# Side-chain changes in a minibinder against a Chlorobiaceae sulfurtransferase

The starting design is an 86-residue minibinder that lays its second and third helices against a sulfurtransferase from Chlorobiaceae. Every structure here, and the effect of every mutation, is inferred from computer prediction rather than measured.

Target sequence: MFGNLFSGAGALEATAAMIERTWPLPTVTARELSAMLLKKTPVMLFDVRTREEYERSHIAEAELLEPGTGPDEFMRDYGGRVRGVTLVFYCSVGQRSSEMLARIRDRCLASGAVECYNLRGGIFRWYNEGFPVFDTKGETPDIHGYNALWGMMIEKRKKK

Starting binder sequence: DEELRRKFEEALEGLEHGPEGIEALKIIIIGLQIRKGPPSEEVHELMNELAEPLKEIEHGHHHGHVDEEAIERAREIAERIYELLA

Co-folded model of the target and the binder:
């Protein structure tokens, strides 16, 4: 029962499961998102974190979407671009992106989006599974932990 | 409520016995914060403060030492977070 709790992935898995129970919204795994990006599937990827978090590192091609963005503002800025597109949202572990998705998903679907997904386990799980993150200089081993306690769920990378 | 408090106390007691208590405590605190919503500035800072004694406890366990001071500090901080979120 506690075997997985001794790795950083233990708390992260439990947290992701709680988020999915709280917001039962569609999800994709890091592997599925990676495949979408490699195949150049029409995807809009949104990083639902602060600018400081995003600038430390983010998933390639992600657009910063401030967590406080309202649904009217989102649809004004992006609503004309969602037809035929899959939207994927992430934050650190999925909480802020689930809250965003709950506010906007129905409108995106009504405007022709293929689907709106939350990234399961957020950028923390993406990072822990070895997928790349980027800053303005390129690929980086760095990642923002949100706060020190949450950061204990990150499996820090060795310098390359 | 009463069950959550019991699980929280078990996690605190577990801090001296190995990494299981640390992991359980992280799950409970982060879960409480998620259910309550975005943390206040006070909760955010307490979560930052909690990380250090937890790392010290983990370090002690790795070297076969129970770091009683770190455990007491972690308990104090975690109790305050619990009070604010539960």
């Amino acid at each position: 029962m506690f075997g997985n709790l001794f790795s950083g992935a233990g708390a992260l898995e439990a947290t992701a499961a709680m988020i999915e129970r709280t917001w039962p919204l569609p999800t994709v795994t890091a592997r599925e998102l990676s495949a979408m990006l490699l195949k150049k599937t029409p995807v809009m990827l949104f990083d639902v974190r602060t600018r400081e978090e995003y600038e430390r590192s983010h998933i390639a091609e992600a657009e910063l979407l401030e967590p406080g963005t309202g649904p009217d503002e989102f649809m004004r800025d992006y609503g004309g671009r969602v037809r035929g597109v899959t939207l994927v949202f992430y934050c650190s572990v999925g909480q802020r992106s689930s809250e965003m998705l709950a506010r906007i998903r129905d409108r995106c679907l009504a405007s022709g989006a293929v689907e709106c997904y939350n990234l399961r386990g957020g950028i923390f799980r993406w990072y822990n599974e070895g997928f790349p993150v980027f800053d303005t200089k390129g690929e980086t081993p760095d990642i923002h932990g949100y706060n020190a306690l949450w950061g204990m769920m990150i499996e820090k990378r060795k310098k390359k | 409520d009463e069950e959550l408090r019991r699980k929280f106390e078990e996690a605190l007691e577990g801090l001296e016995h190995g990494p299981e208590g640390i992991e359980a405590l992280k799950i409970i605190i982060i879960g409480l914060q998620i259910r309550k919503g975005p943390p206040s500035e006070e909760v955010h800072e307490l979560m930052n403060e909690l990380a250090e004694p937890l790392k010290e406890i983990e370090h002690g366990h790795h070297h076969g030492h129970v770091d009683e001071e770190a455990i007491e500090r972690a308990r104090e901080i975690a109790e305050r977070i619990y009070e604010l979120l539960a």

Along binder helix 2, E20 rests on target F6, E23 hydrogen-bonds to the backbone of target A11, and I27 meets target L5, A11 and A14. Further on, binder I34 lies against target I19 and Q95. Binder K26, I29, I30 and Q33 face a largely nonpolar target helix bearing L149, W150, M152 and M153. Binder helix 3, from H44 to K55, covers that same helix and the loop residue N147 before it. The starting design is the first running best.

1. E23D with L50F gives a predicted loss. In helix 2, the shorter aspartate gives up the hydrogen bond to the backbone of target A11 and rests on target F6 instead. In helix 3, phenylalanine meets target L149 just as leucine did. The missing bond is a plausible cause, though the two mutations cannot be separated.

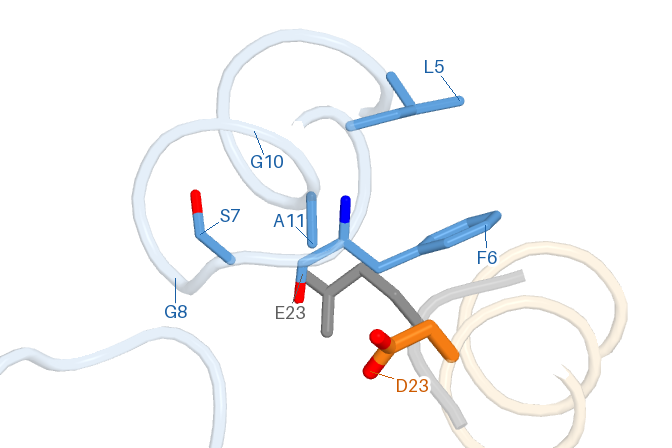
Binder E23D near target F6 and A11, with the old side chain in gray, the new one in orange and target residues in blue. These views use one predicted model apiece and draw its polar contacts as dashes; the text counts only contacts that most of the models share.

2. G37Y, P38M, H44E and M47L together are predicted to diminish binding sharply. The new loop residues at binder 37 and 38 find no lasting partner. Glutamate only grazes target N147, where histidine sat firmly, and binder N48 also loses its packing there, while L47 keeps the contact with target L149. A looser hold on N147 may contribute, as may the loss of glycine and proline, which often shape loops.

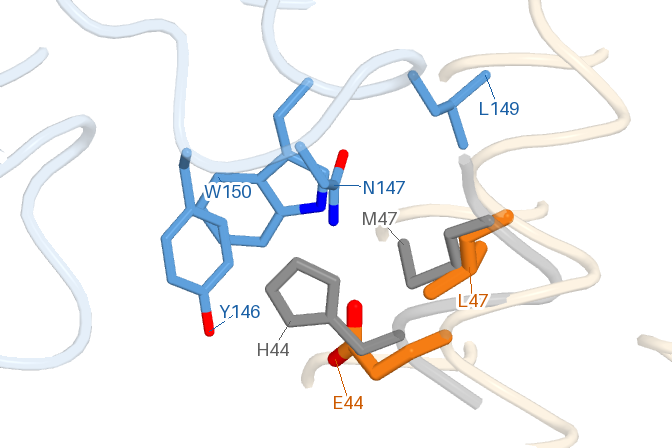
Binder M47L and H44E beside target Y146, N147, L149 and W150.

3. A large predicted loss follows E23T, Q33I, R35H and L50K. The variant has no reliable placement on the target, so its contacts are unknown. Isoleucine cannot make the hydrogen bond that binder Q33 offered target W150, and lysine puts a charge where leucine met the nonpolar target L149. Either could be costly, as could shortening binder residue 23.

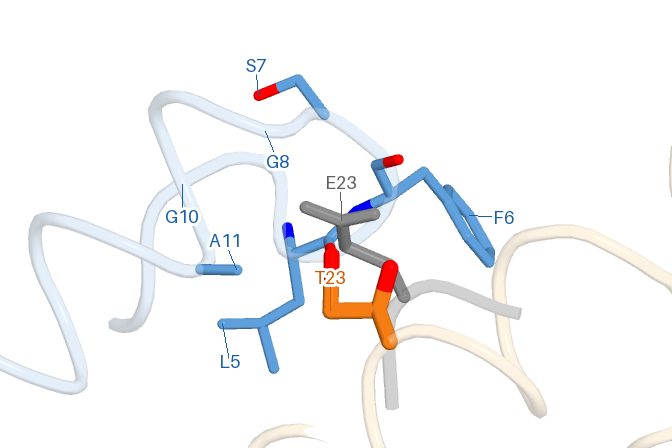
Binder E23T with target L5, F6 and A11.

4. E23S and Q33R are predicted to diminish binding greatly. Again the model settles on no trustworthy arrangement. Serine probably cannot reach the backbone of target A11 as glutamate did, and arginine is a long, charged substitute for the glutamine that bonded to target W150.

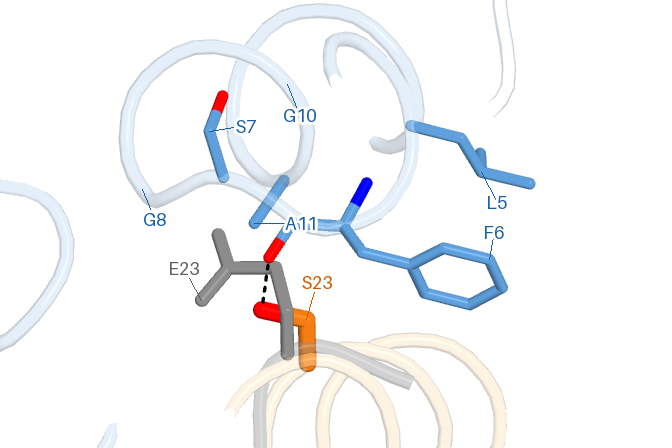
Binder E23S beside the target segment that includes F6 and A11.

5. For A51Y with K55L, the result is a predicted loss. Both lie in binder helix 3. Tyrosine touches the same target residues as alanine, A148 and M152, so its bulk brings no new partner. Leucine lets go of target M152, which the longer lysine reached. Small additions elsewhere, such as binder I30 meeting target T15, apparently do not compensate.

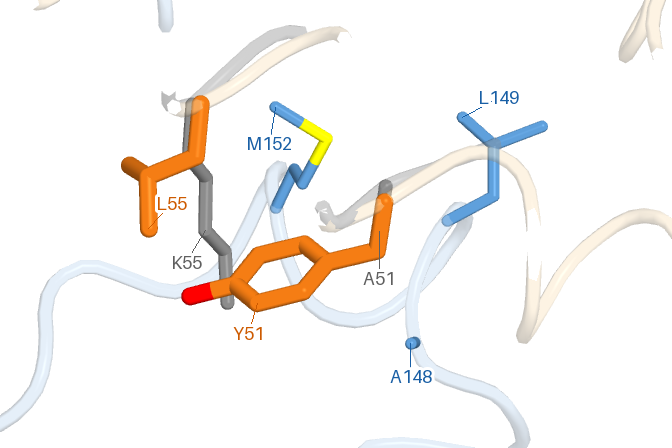
Binder A51Y and K55L near target A148, L149 and M152.

6. H44D and M47F bring a steep predicted loss. Locally they look favorable: aspartate hydrogen-bonds to target N147, and phenylalanine spreads over target N147, L149 and W150. However, binder Q33 loses both its bond to W150 and its packing there. The new ring may displace the glutamine, trading an established interaction for a less useful one.

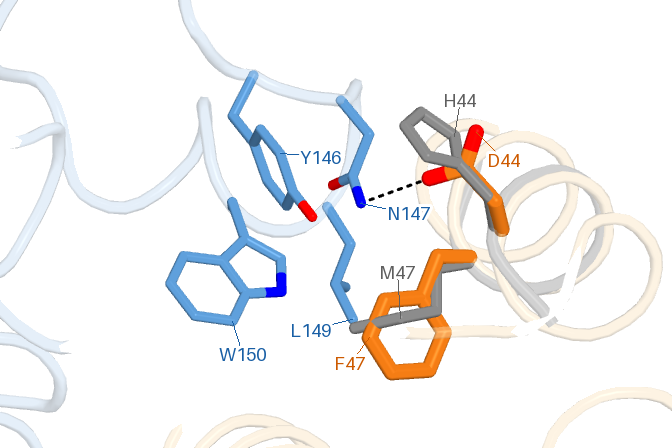
Binder M47F and H44D among target Y146, N147, L149 and W150.

7. The variant carrying P19Y, I34D, P38H and M47W shows a large predicted loss. No dependable complex emerges. Neither binder proline had a stable target contact, but I34 lay against target I19, a nonpolar partner poorly suited to aspartate. Tryptophan may also be too bulky where binder M47 met target L149.

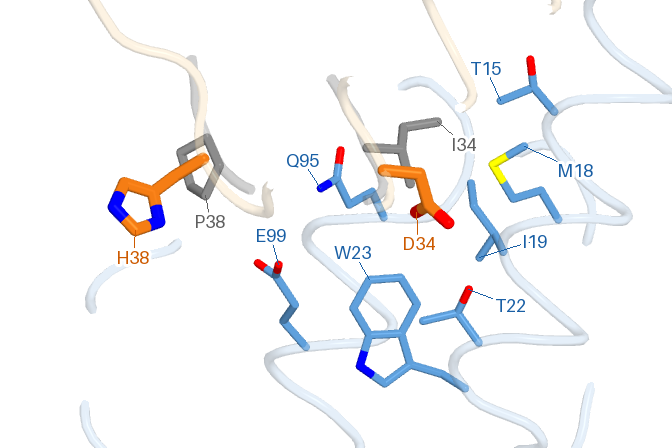
Binder I34D and P38H near target M18, I19, W23 and Q95, with the variant laid onto the earlier design's pose.

8. I27T with K55F is predicted to diminish binding. Threonine in helix 2 keeps target L5 but loses A11 and A14, while phenylalanine in helix 3 preserves the contact with target M152. This suggests that the small target alanines are better covered by a larger, fully nonpolar side chain.

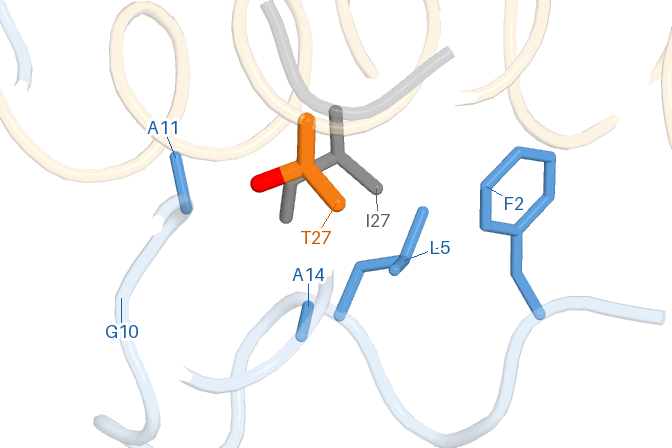
Binder I27T facing target L5, A11 and A14.

9. G21A, E23V, H44W and H61F produce a heavy predicted loss. Binder positions 21 and 61 stay clear of the target. Valine, like aspartate earlier, rests on target F6 without the bond to A11. Tryptophan adds target Y146 to its contact with N147, but binder N48 no longer packs against N147. The damage may come from either site.

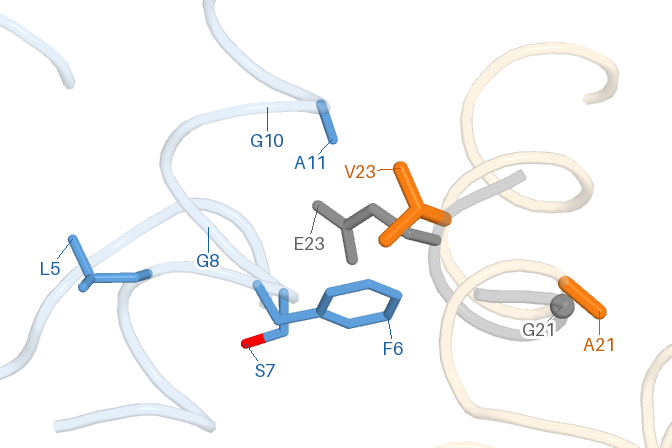
Binder E23V and G21A near target F6, G10 and A11.

10. P19Y and I34Y are predicted to diminish binding severely. Binder Y19 gains target F6, and Y34 spreads across target M18, I19, T22, W23 and Q95, hydrogen-bonding to T22. In exchange, the backbone bond from binder 34 to Q95 disappears, binder I27 leaves target L5, and binder N48 loses its packing on target N147. The rings may shift the binder's seating, but the contacts do not readily explain so large an effect.

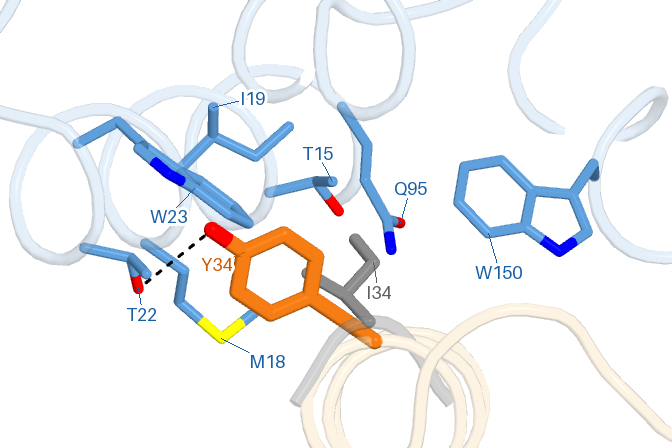
Binder I34Y among target M18, I19, T22, W23 and Q95.

11. E23F with L50M yields a predicted gain. Phenylalanine trades the backbone hydrogen bond for contact with target F6, G10 and A11. Glycine and alanine leave room for a flat ring, which may supply coverage that the shorter replacements could not. Methionine at binder 50 loses target L149, making F23 the likelier source of the gain, though it is not isolated. Binder I27 moves from target L5 to M18, and binder Q33 gains a bond to target Q95. Both mutations pass into the new running best.

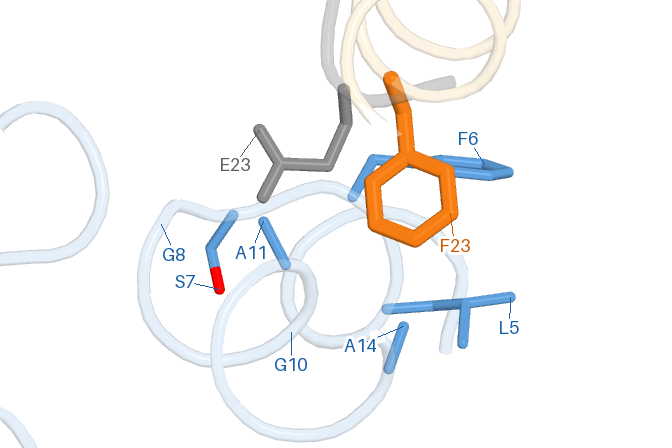
Binder E23F against target F6, G10 and A11.

12. With M47V and N48W, the predicted loss is large. The variant cannot be placed with confidence. In the running best, binder M47 touches target N147, L149 and W150 and shares a backbone hydrogen bond with L149, while binder N48 bonds to the backbone of target A148. Valine is short and favors helices less, and tryptophan is unlikely to reproduce the asparagine's close polar fit.

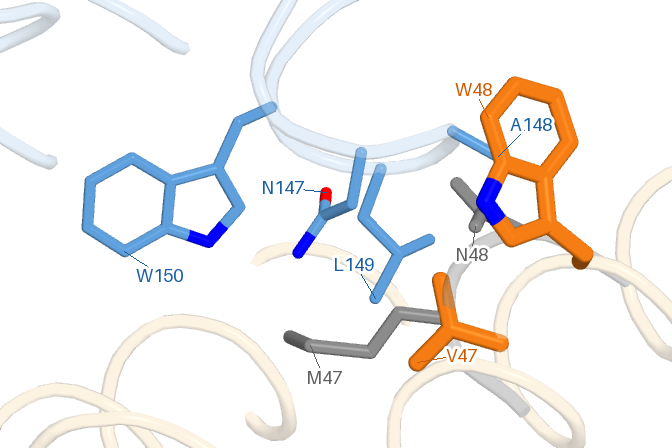
Binder M47V and N48W beside target N147, A148, L149 and W150.

13. E20R, F23A, I34V and A51Y combine in a major predicted loss. Arginine loses target F6, and alanine only brushes the region that binder F23 covered. Valine keeps target M18 and I19 but no longer packs against W23, Q95 or W150, while tyrosine again adds no partner. New backbone bonds to target Q95 appear, but binder Q33 loses its bond to target W150. Thinner coverage at both ends of helix 2 is a reasonable explanation.

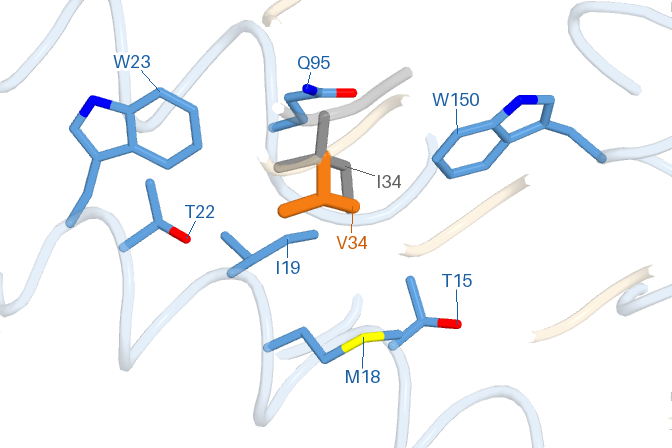
Binder I34V near target M18, I19, W23, Q95 and W150.

14. K26I, M47Q, M50L and E58L together are predicted to boost binding. Isoleucine retains target L149 and M152 and adds M153, matching a nonpolar patch without lysine's charge. Glutamine gives up the backbone bond to target L149 but still rests on it, and its amide, able to both donate and accept, hydrogen-bonds to target N147 and W150. The restored L50 regains L149, whereas L58 has no persistent target contact. Binder F23 shifts from target G10 toward S7 and G8. The credit cannot be divided, and all four mutations join the running best.

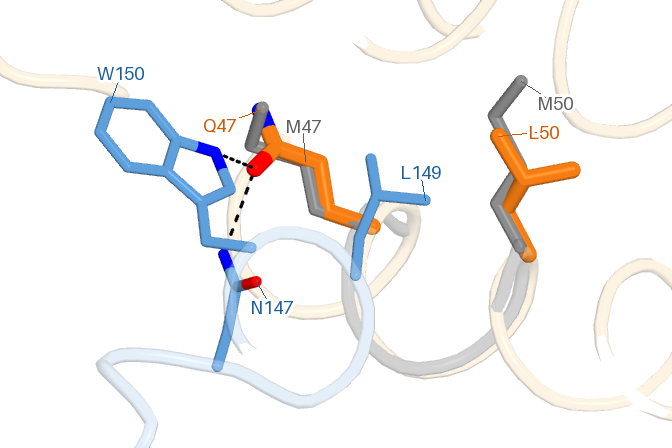
Binder M47Q and M50L beside target N147, L149 and W150.

15. I26M, G31T, Q47W and K55I lead to a large predicted loss. No reliable binding arrangement is found. Tryptophan replaces the amide that linked target N147 and W150, and threonine adds bulk where binder G31 skimmed target M18. Binder positions 26 and 55, both facing target M152, change too, so no single cause can be assigned.

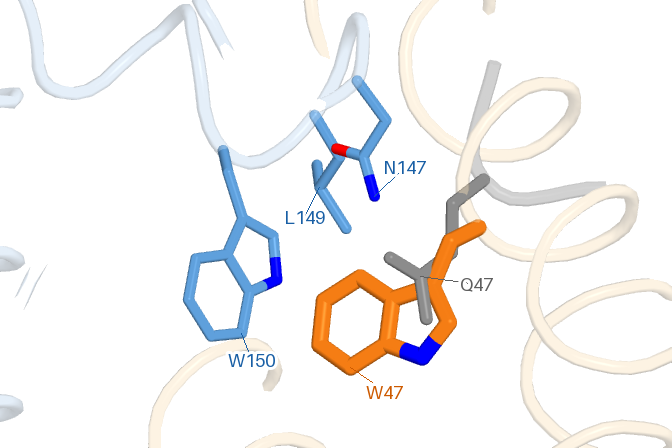
Binder Q47W near target N147, L149 and W150.

16. P19L, Q33E, Q47M and L50I are predicted to diminish binding. Binder L19 and I50 keep their predecessors' partners, target F6 and L149 respectively. Binder residue 33 switches its hydrogen bond from target Y146 to W150. Methionine recovers the backbone bond to target L149 but forfeits the bonds to N147 and W150, a result consistent with glutamine suiting binder position 47 better.

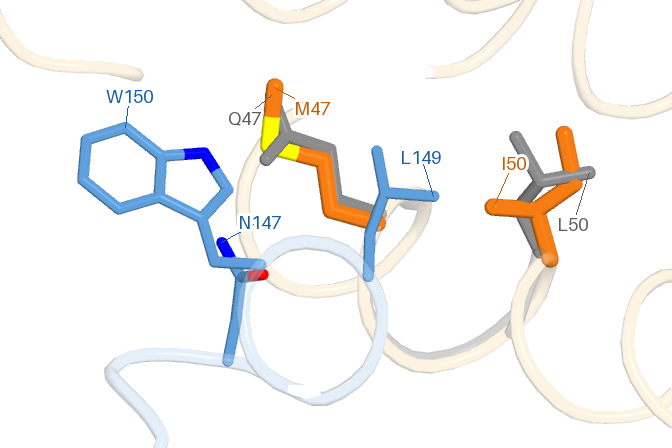
Binder Q47M and L50I beside target N147, L149 and W150.

The overall best is variant 14, which differs from the start by E23F, K26I, M47Q and E58L. Its interface is confidently modelled, and its predicted gain over the starting design is large.

Final binder sequence: DEELRRKFEEALEGLEHGPEGIFALIIIIIGLQIRKGPPSEEVHELQNELAEPLKEILHGHHHGHVDEEAIERAREIAERIYELLA

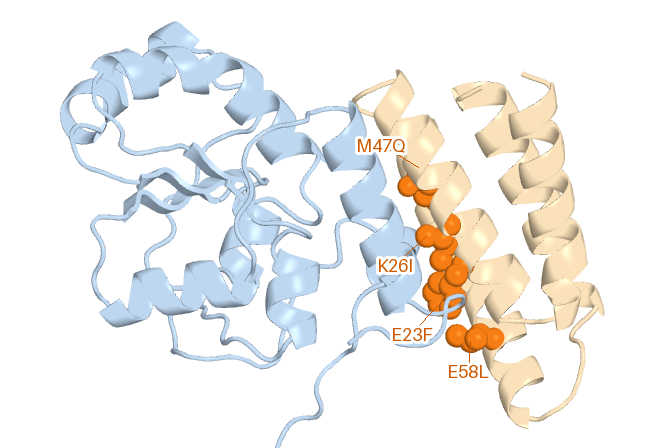
The whole final complex, with the target in pale blue, the binder in pale orange and side chains that differ from the start as orange spheres.

For this target, the predictions favor a nonpolar face on binder helix 2, although every inference rests on combined mutations. Binder 23 suits an aromatic ring over target F6 through A11. Isoleucines suit binder 26 and 30 against target M153 and its neighbors, 27 against target A11 and A14, and 34 against target M18, I19, T22 and W23. Binder I29 and L50 cover target L149, while L54 and K55 cover target M152.

Around target Y146 through W150, the predictions favor hydrogen-bonding amides at binder Q33, Q47 and N48, with H44 alongside and a small A51 against target A148. They disfavor variants with short side chains at binder 23, threonine at 27, a charge or a ring at 34, or bulky aromatics at 44, 47, 48 or 51. Extra contacts seem to help little when they cost the binder its existing hold on target N147 and W150.